User: The target is Virulence factor domain-containing protein, from Alphaproteobacteria.

Target sequence: MAKLSVLYWRDIPTLVEGRDKDGVKKVELSKRFSELVDMIAMQKGLVGTDQYLQNWKRKRLPDSDFSASQSVHDLVQEFEERYEKIRNDALTSLE

Starting minibinder: NADERRELRRILRQRKRAERRFLRAAEEVREARRRQGGGGDGESLIRAQRAWLKAAREMGIVRLVDDEELREFLRRYSQ

Predicted complex (target, then binder):
Amino acid sequence: MAKLSVLYWRDIPTLVEGRDKDGVKKVELSKRFSELVDMIAMQKGLVGTDQYLQNWKRKRLPDSDFSASQSVHDLVQEFEERYEKIRNDALTSLE
Amino acid sequence: NADERRELRRILRQRKRAERRFLRAAEEVREARRRQGGGGDGESLIRAQRAWLKAAREMGIVRLVDDEELREFLRRYSQ
């Protein structure tokens, strides 16, 4: 039984965390996700503001019957496969 | 022991350096914004914003949700 959470900036995931009886597993998504965050924050004038900081959120996901390591790996792969949709959705918000 | 104390001092020094870079970057963003409001250049603001983002990553800003002291520190020096 693994407890899972994802760190988001607005709707952009950046890090996946899993915890089970064996410990904690944290995996950062590929750099293209944080680069997307940076680009939007710059375009919206949020860099260096309290509003930028307030957009960071940790969301708890339903528990997994798999290990933290396996569950985190699967989540990371799912987010990486969805990067283009995440990017397009984020860029639409700039308009 | 002595090895553990040496390692702790190294970690604390690295943290203090990251804090100084973050504070400098935050000031530069505020200054660049004031100049842009008075007709300053946009390139200076972009450069300051990139420096702030780099400094924030060095501070581990993405973990703000779990660290109340870090969140309060960054809030104090954000506009």

Expert: Every structure and binding outcome here is predicted from a modelled interface, not measured.

User: Binder I46, in helix 2, rests against target M42. Is I46R favourable or unfavourable for binding?

Expert: Neither; it is predicted to be neutral. Arginine also lies against M42, probably using the hydrocarbon part of its side chain. The starting design remains the template, the best design so far.

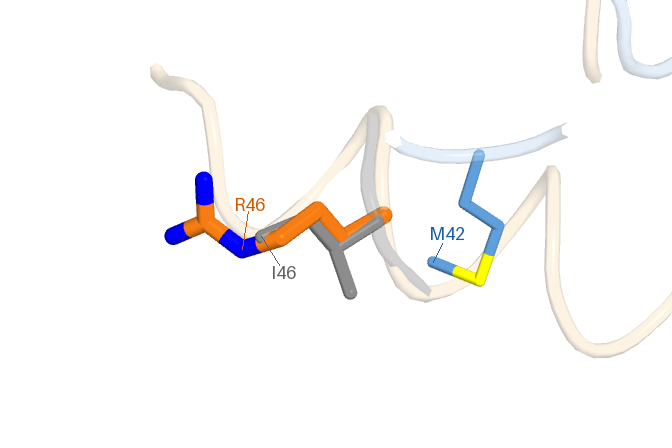
I46R beside target M42, with the old side chain gray, the new one orange and the target residue blue. In every panel, a dashed line is a polar contact in that particular model; a bond that most other predictions lack is treated as absent in the text.

User: Binder R33, in helix 1, hydrogen-bonds to the backbone of target V47, and L74, in helix 3, touches target L53. What's the likely effect of R33I/L74I?

Expert: Likely a large loss in binding, so the template stays. The candidate cannot be placed reliably on the target. Isoleucine's side chain cannot donate R33's hydrogen bond, and its branching may fit poorly at 74, but either edit could be responsible.

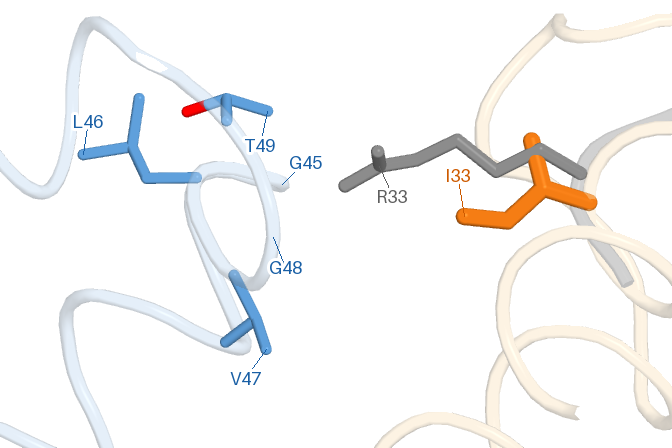
R33I, overlaid on the template's pose, with target residues G45 to T49.

User: Binder G60, in helix 2, has no consistent contact, while V65, in the following loop, meets target K57 and R58. Would I regret ordering G60M/V65P, binding-wise?

Expert: No, predicted binding improves greatly, and this becomes the template. The binder shifts: M60 settles against target W56, P65 only grazes target R58, and binder I61 gains contact with target E28. Methionine offers a nonpolar surface and favors a helix more than glycine does, which may explain the gain, though proline could also contribute by stiffening the loop.

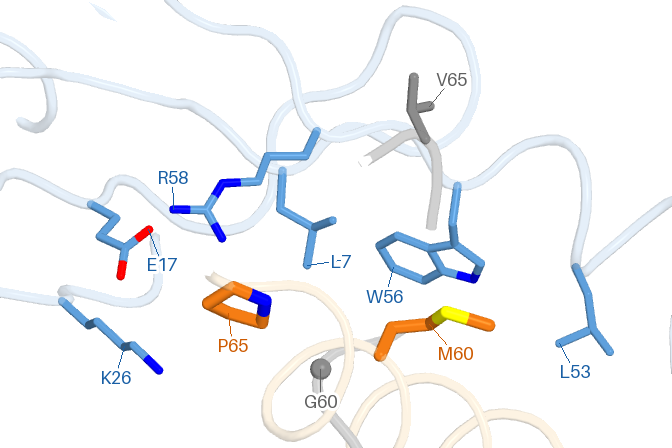
G60M/V65P near target L53, W56 and R58, with the old binder overlaid on the new pose.

User: Binder A2, in helix 1, has no stable contact, and I61, in helix 2, touches target L15 and E28. If we introduce A2D/I61S, should we expect improvement?

Expert: No, expect no meaningful change; the template stays. D2 is also unengaged. In a shifted pose, S61 and M60 make backbone hydrogen bonds to target K26 and R58, respectively. Meanwhile, binder W52 loses target L53, and binder R63 approaches the similarly charged target R19. The new bonds may offset the repulsion and lost packing.

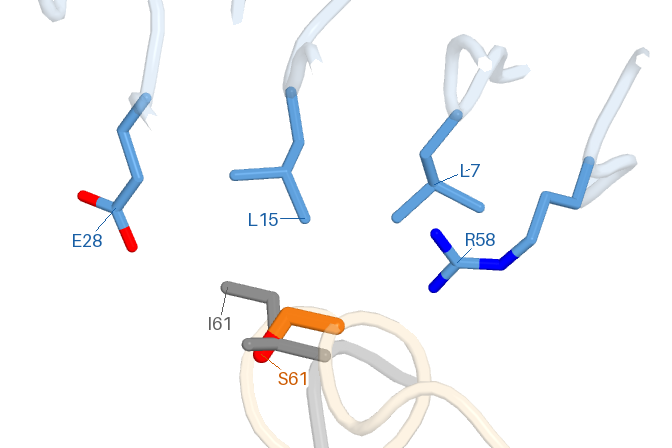
I61S with target L7, L15, E28 and R58.

User: Binder L64, at the end of helix 2, touches target L7 and makes a backbone hydrogen bond to target R58, which loop residue D66 just brushes. In what direction, if any, would L64A/D66A move binding?

Expert: Predicted binding stays put, as does the template. A64 only skims R58, and A66 has no lasting contact. Binder F22 loses target L53, but P65 picks up target L7, perhaps covering for the missing leucine.

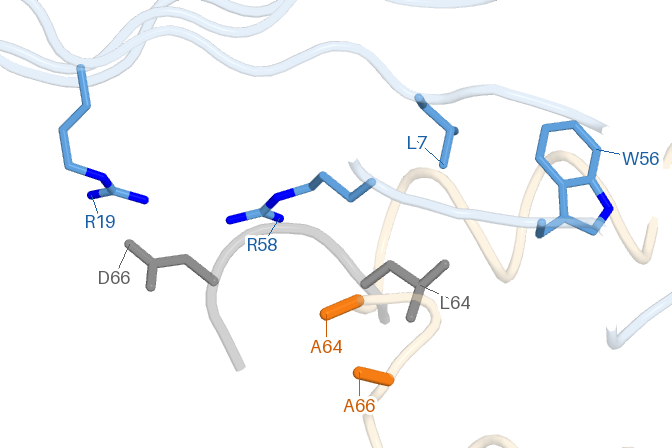
L64A/D66A with target L7, R19, W56 and R58.

User: Binder W52, in helix 2, lies across target V47, G48, Y52 and L53. Is the W52V candidate predicted to be the better binder?

Expert: No, it is predicted to be far worse, with no dependable bound arrangement. A small, branched valine probably cannot cover the patch that the broad tryptophan ring spans. The template keeps W52.

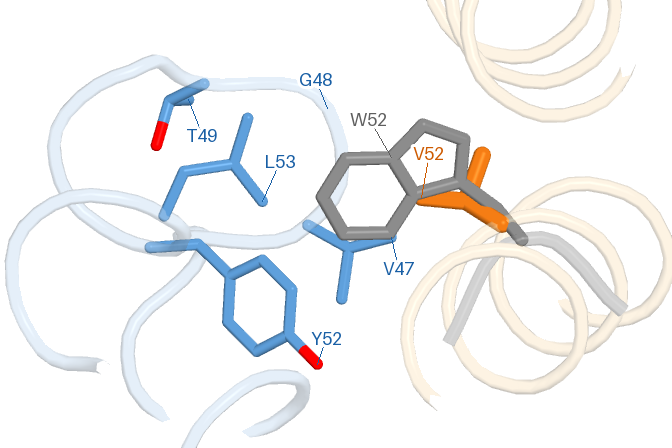
W52V with target V47, G48, T49, Y52 and L53.

User: Binder V29, in helix 1, makes no regular contact with the target. Is V29L favourable or unfavourable?

Expert: Favourable, by prediction. L29 reaches target V47, in the loop that binder R33 and W52 already engage. Leucine's extra length seems to extend the nonpolar packing around that loop. V29L joins the template.

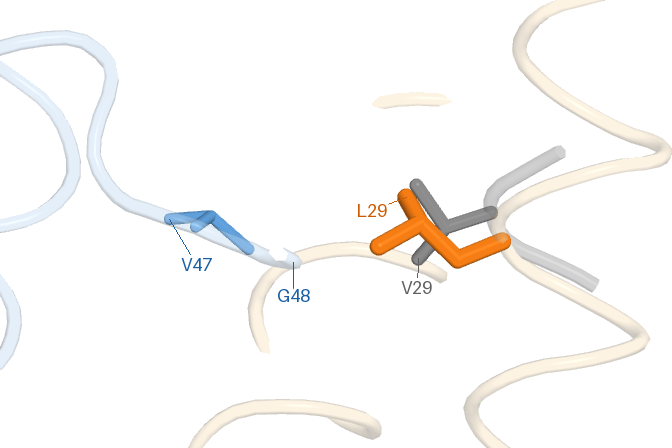
V29L beside target V47 and G48.

User: Binder L29 now touches target V47, and binder L53, in helix 2, sits among target D38, M42, V47 and Y52. What's the likely effect of L29P/L53M?

Expert: Likely a large loss in binding, so neither edit is kept. M53 retains leucine's partners, but P29 loses V47, and binder R33 loses its hydrogen bond to that residue's backbone. Proline may distort helix 1, although a cost from methionine cannot be excluded.

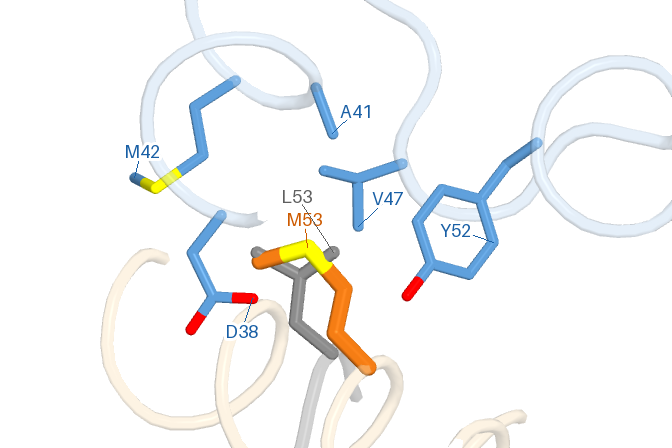
L53M with target D38, A41, M42, V47 and Y52.

User: Binder Q49, in helix 2, leans on target M42 and V47, while E69, in helix 3, has no persistent contact. Is Q49E/E69L something I'd regret ordering?

Expert: Not really; predicted binding is about the same, and the template stands. E49 keeps V47 but loses M42, and L69 finds no partner. Glutamate is close to glutamine in shape, which may be enough here.

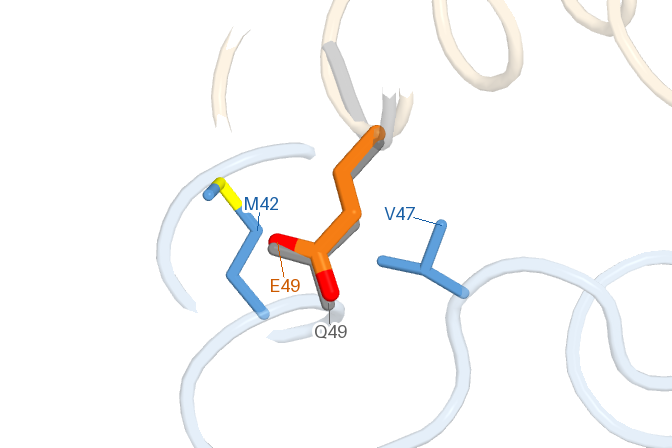
Q49E beside target M42 and V47.

User: Binder W52 covers target V47, G48, Y52 and L53. Further along helix 2, R57 touches target S34 and W56 and forms a salt bridge with target D38. Should we expect W52Q/R57I to improve the binder?

Expert: No, expect a steep decline; the template stays. No trustworthy pose emerges. Given W52V, losing the aromatic ring is a plausible cause, but this candidate does not separate that from R57I.

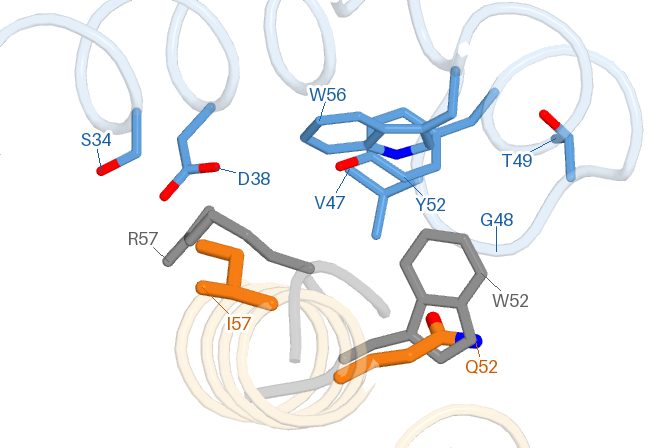
W52Q/R57I, overlaid on the template's pose, near target D38, V47, Y52 and W56.

User: Binder L53 contacts target D38, M42, V47 and Y52. Which way, if any, would L53V move binding?

Expert: Downward, in the prediction, so leucine stays. V53 keeps D38 and Y52 but loses M42 and V47. Binder A56 gains target Y52, while binder I61 loses a backbone hydrogen bond to target K26. Valine is probably too short to fill this largely nonpolar site.

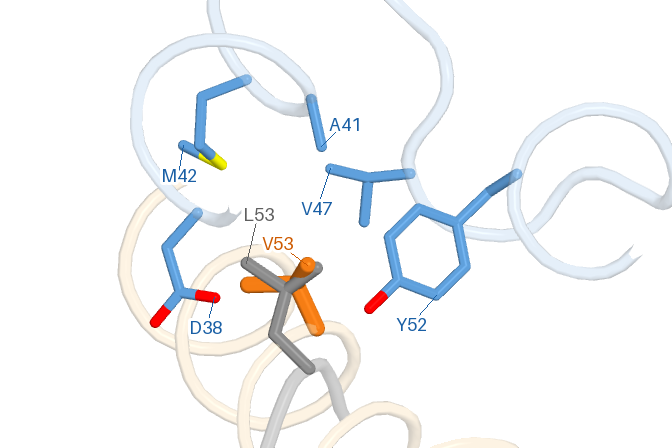
L53V with target D38, A41, M42, V47 and Y52.

User: Binder I46 now only grazes target M42, while R57 touches target S34 and W56 and pairs with D38. Is I46W/R57S predicted to bind better?

Expert: No, it is predicted to be comparable, and the template holds. W46 rests on M42, and S57 keeps only W56. Again binder A56 gains target Y52 and I61 loses its bond to target K26. Either the salt bridge matters little or the added packing compensates for it.

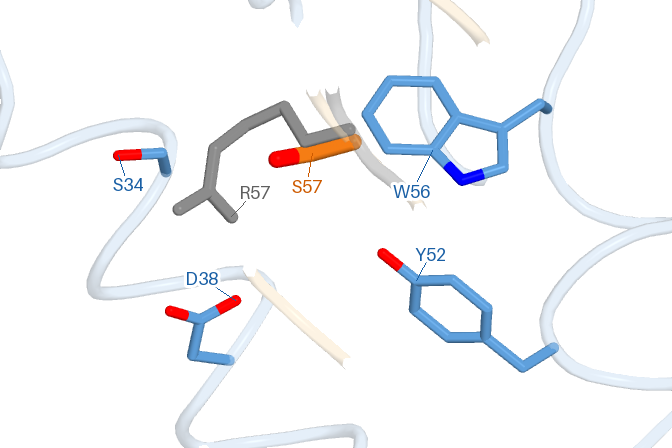
R57S with target S34, D38, Y52 and W56.

User: Binder I61 touches target L15 and E28 and makes that backbone bond to K26. Binder P65 just brushes target E17 and R58. Is I61M/P65Q favourable or unfavourable?

Expert: It is predicted to be favourable and becomes the template. M61 lies against target L7 and L15, Q65 hydrogen-bonds to K26, and binder A56 meets target Y52. Flexible methionine may suit the leucines on the target's strands, while glutamine supplies a polar group that proline lacks. Neither edit can take the credit alone.

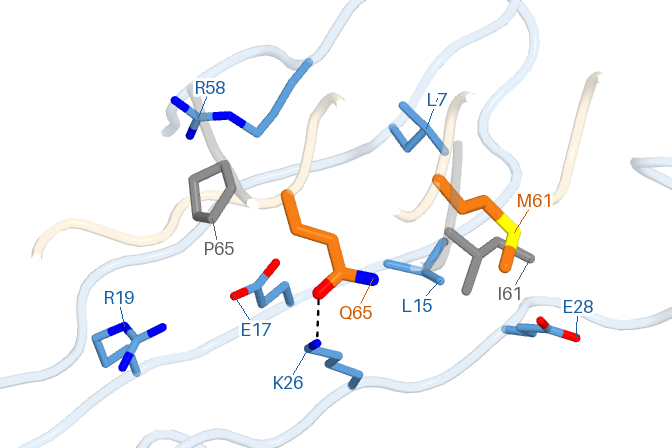
I61M/P65Q with target L7, L15, E17, R19, K26, E28 and R58.

User: Binder R63, in helix 2, has no stable contact. D66 now lies against target R58, forming a salt bridge, and makes a backbone hydrogen bond to target R19. What's the likely effect of R63S/D66K?

Expert: Likely a loss in binding, so the template is unchanged. Neither new residue engages the target, and binder L64 loses target K57. Lysine may be repelled by the target's arginines. The tolerated D66A added no positive charge and came when D66 was scarcely engaged, which could explain the difference, though R63S may contribute too.

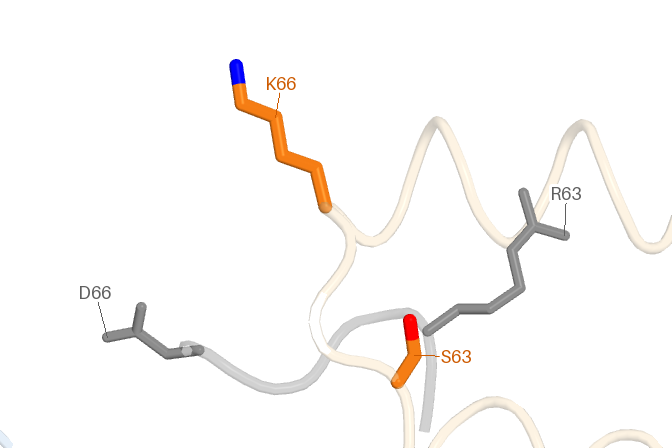
R63S/D66K, with the old binder overlaid on the new pose and no target residue near enough to draw.

User: Binder R57 still touches target S34 and W56 and pairs with D38. Would I regret ordering R57E?

Expert: Not really; computed binding is essentially unchanged, and the template keeps R57. E57 retains W56 while placing a negative charge near D38. Together with the serine candidate, this suggests that the salt bridge adds little.

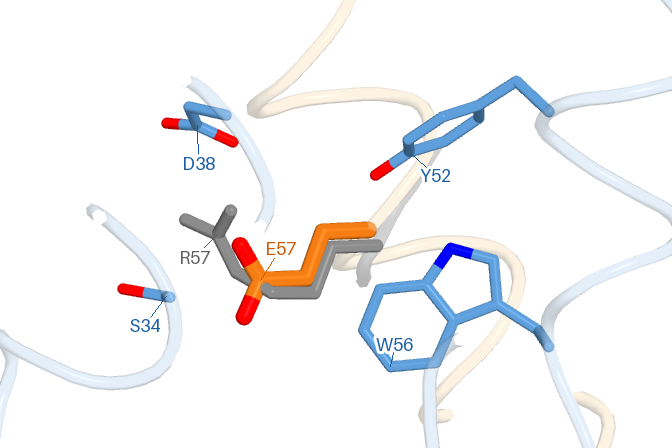
R57E with target S34, D38, Y52 and W56.

User: Neither binder R50, in helix 2, nor S78, in helix 3, holds a contact in this template. Should we expect improvement from R50Y/S78R?

Expert: No, expect no meaningful change, so the template stays. Y50 meets target D38 and M42, binder M61 gains target E28, and R78 is unengaged. The contacts do not explain why the extra packing brings no benefit.

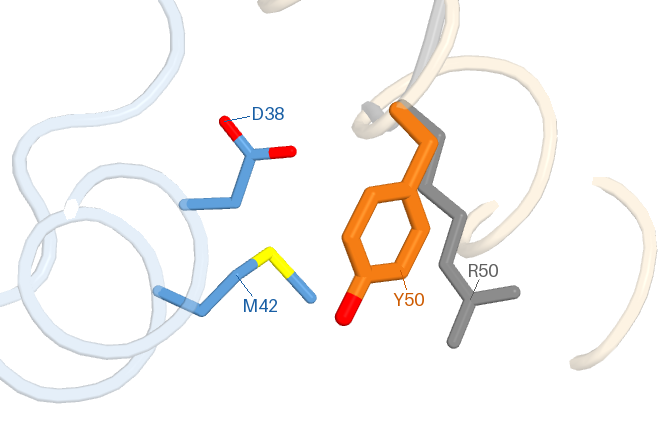
R50Y beside target D38 and M42.

User: Binder M60 nestles against target L53 and W56. In what direction, if any, would M60A move binding?

Expert: It is expected to move downward, so M60 stays. Alanine keeps W56 but no longer reaches target L53. Since alanine also favors helices, this single edit suggests that methionine's long nonpolar side chain matters in itself.

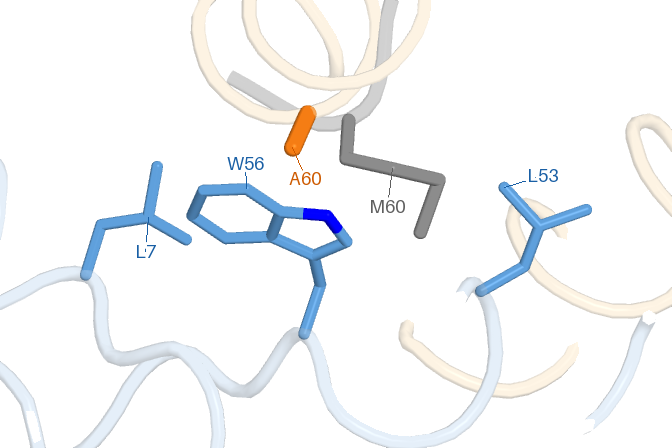
M60A with target L7, L53 and W56.

User: Binder A2 has no regular partner on the target. Is A2D alone predicted to give a better binder?

Expert: No, it is predicted to be comparable, and the template stands. D2 finds no partner either, presumably because this end of helix 1 lies away from the interface.

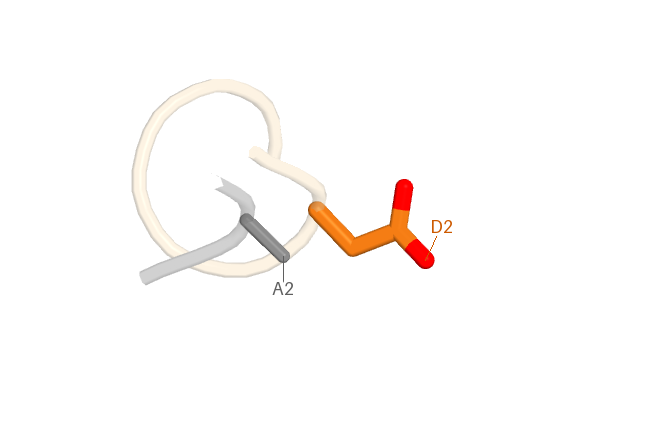
A2D, with no target residue near enough to draw.

User: Which design comes out best overall?

Expert: The template carrying V29L/G60M/I61M/V65Q relative to the start. It is predicted to bind far better than the starting design, with a confidently modelled interface.

Its sequence: NADERRELRRILRQRKRAERRFLRAAEELREARRRQGGGGDGESLIRAQRAWLKAAREMMMVRLQDDEELREFLRRYSQ

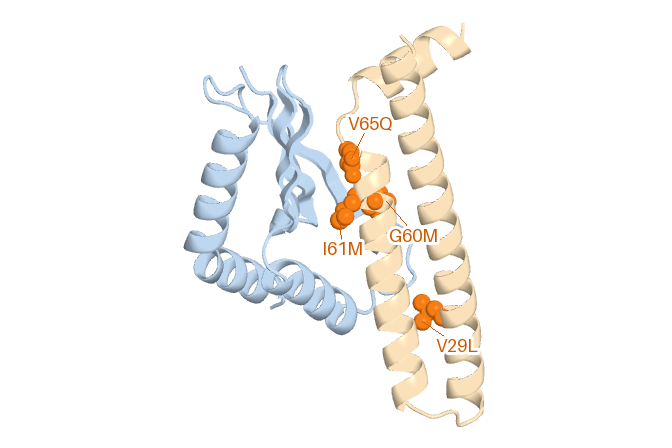
The whole final complex, with the target pale blue, the binder pale orange and side chains that differ from the start as orange spheres.

User: What does this target want from a binder?

Expert: The predictions favor nonpolar side chains with enough reach, mostly along helix 2. The binder needs a broad aromatic ring at 52 over target V47, G48 and Y52, leucine at 53 reaching target M42 and V47, and methionine at 60 against target L53 and W56. From helix 1, leucine at 29 adds packing on target V47.

Paired edits give less certain support for binder R33 bonding to the backbone of target V47, M61 against target L7 and L15, a polar Q65 near target K26, and an acidic D66 beside target R58. Binder positions 46, 49, 50 and 57 look more tolerant, and extra contacts around target M42 from 46 or 50 bring no evident gain.

The predictions argue against shrinking binder residues 52, 53 or 60 and, more tentatively, against proline at 29, removing R33, or placing a positive charge at 66.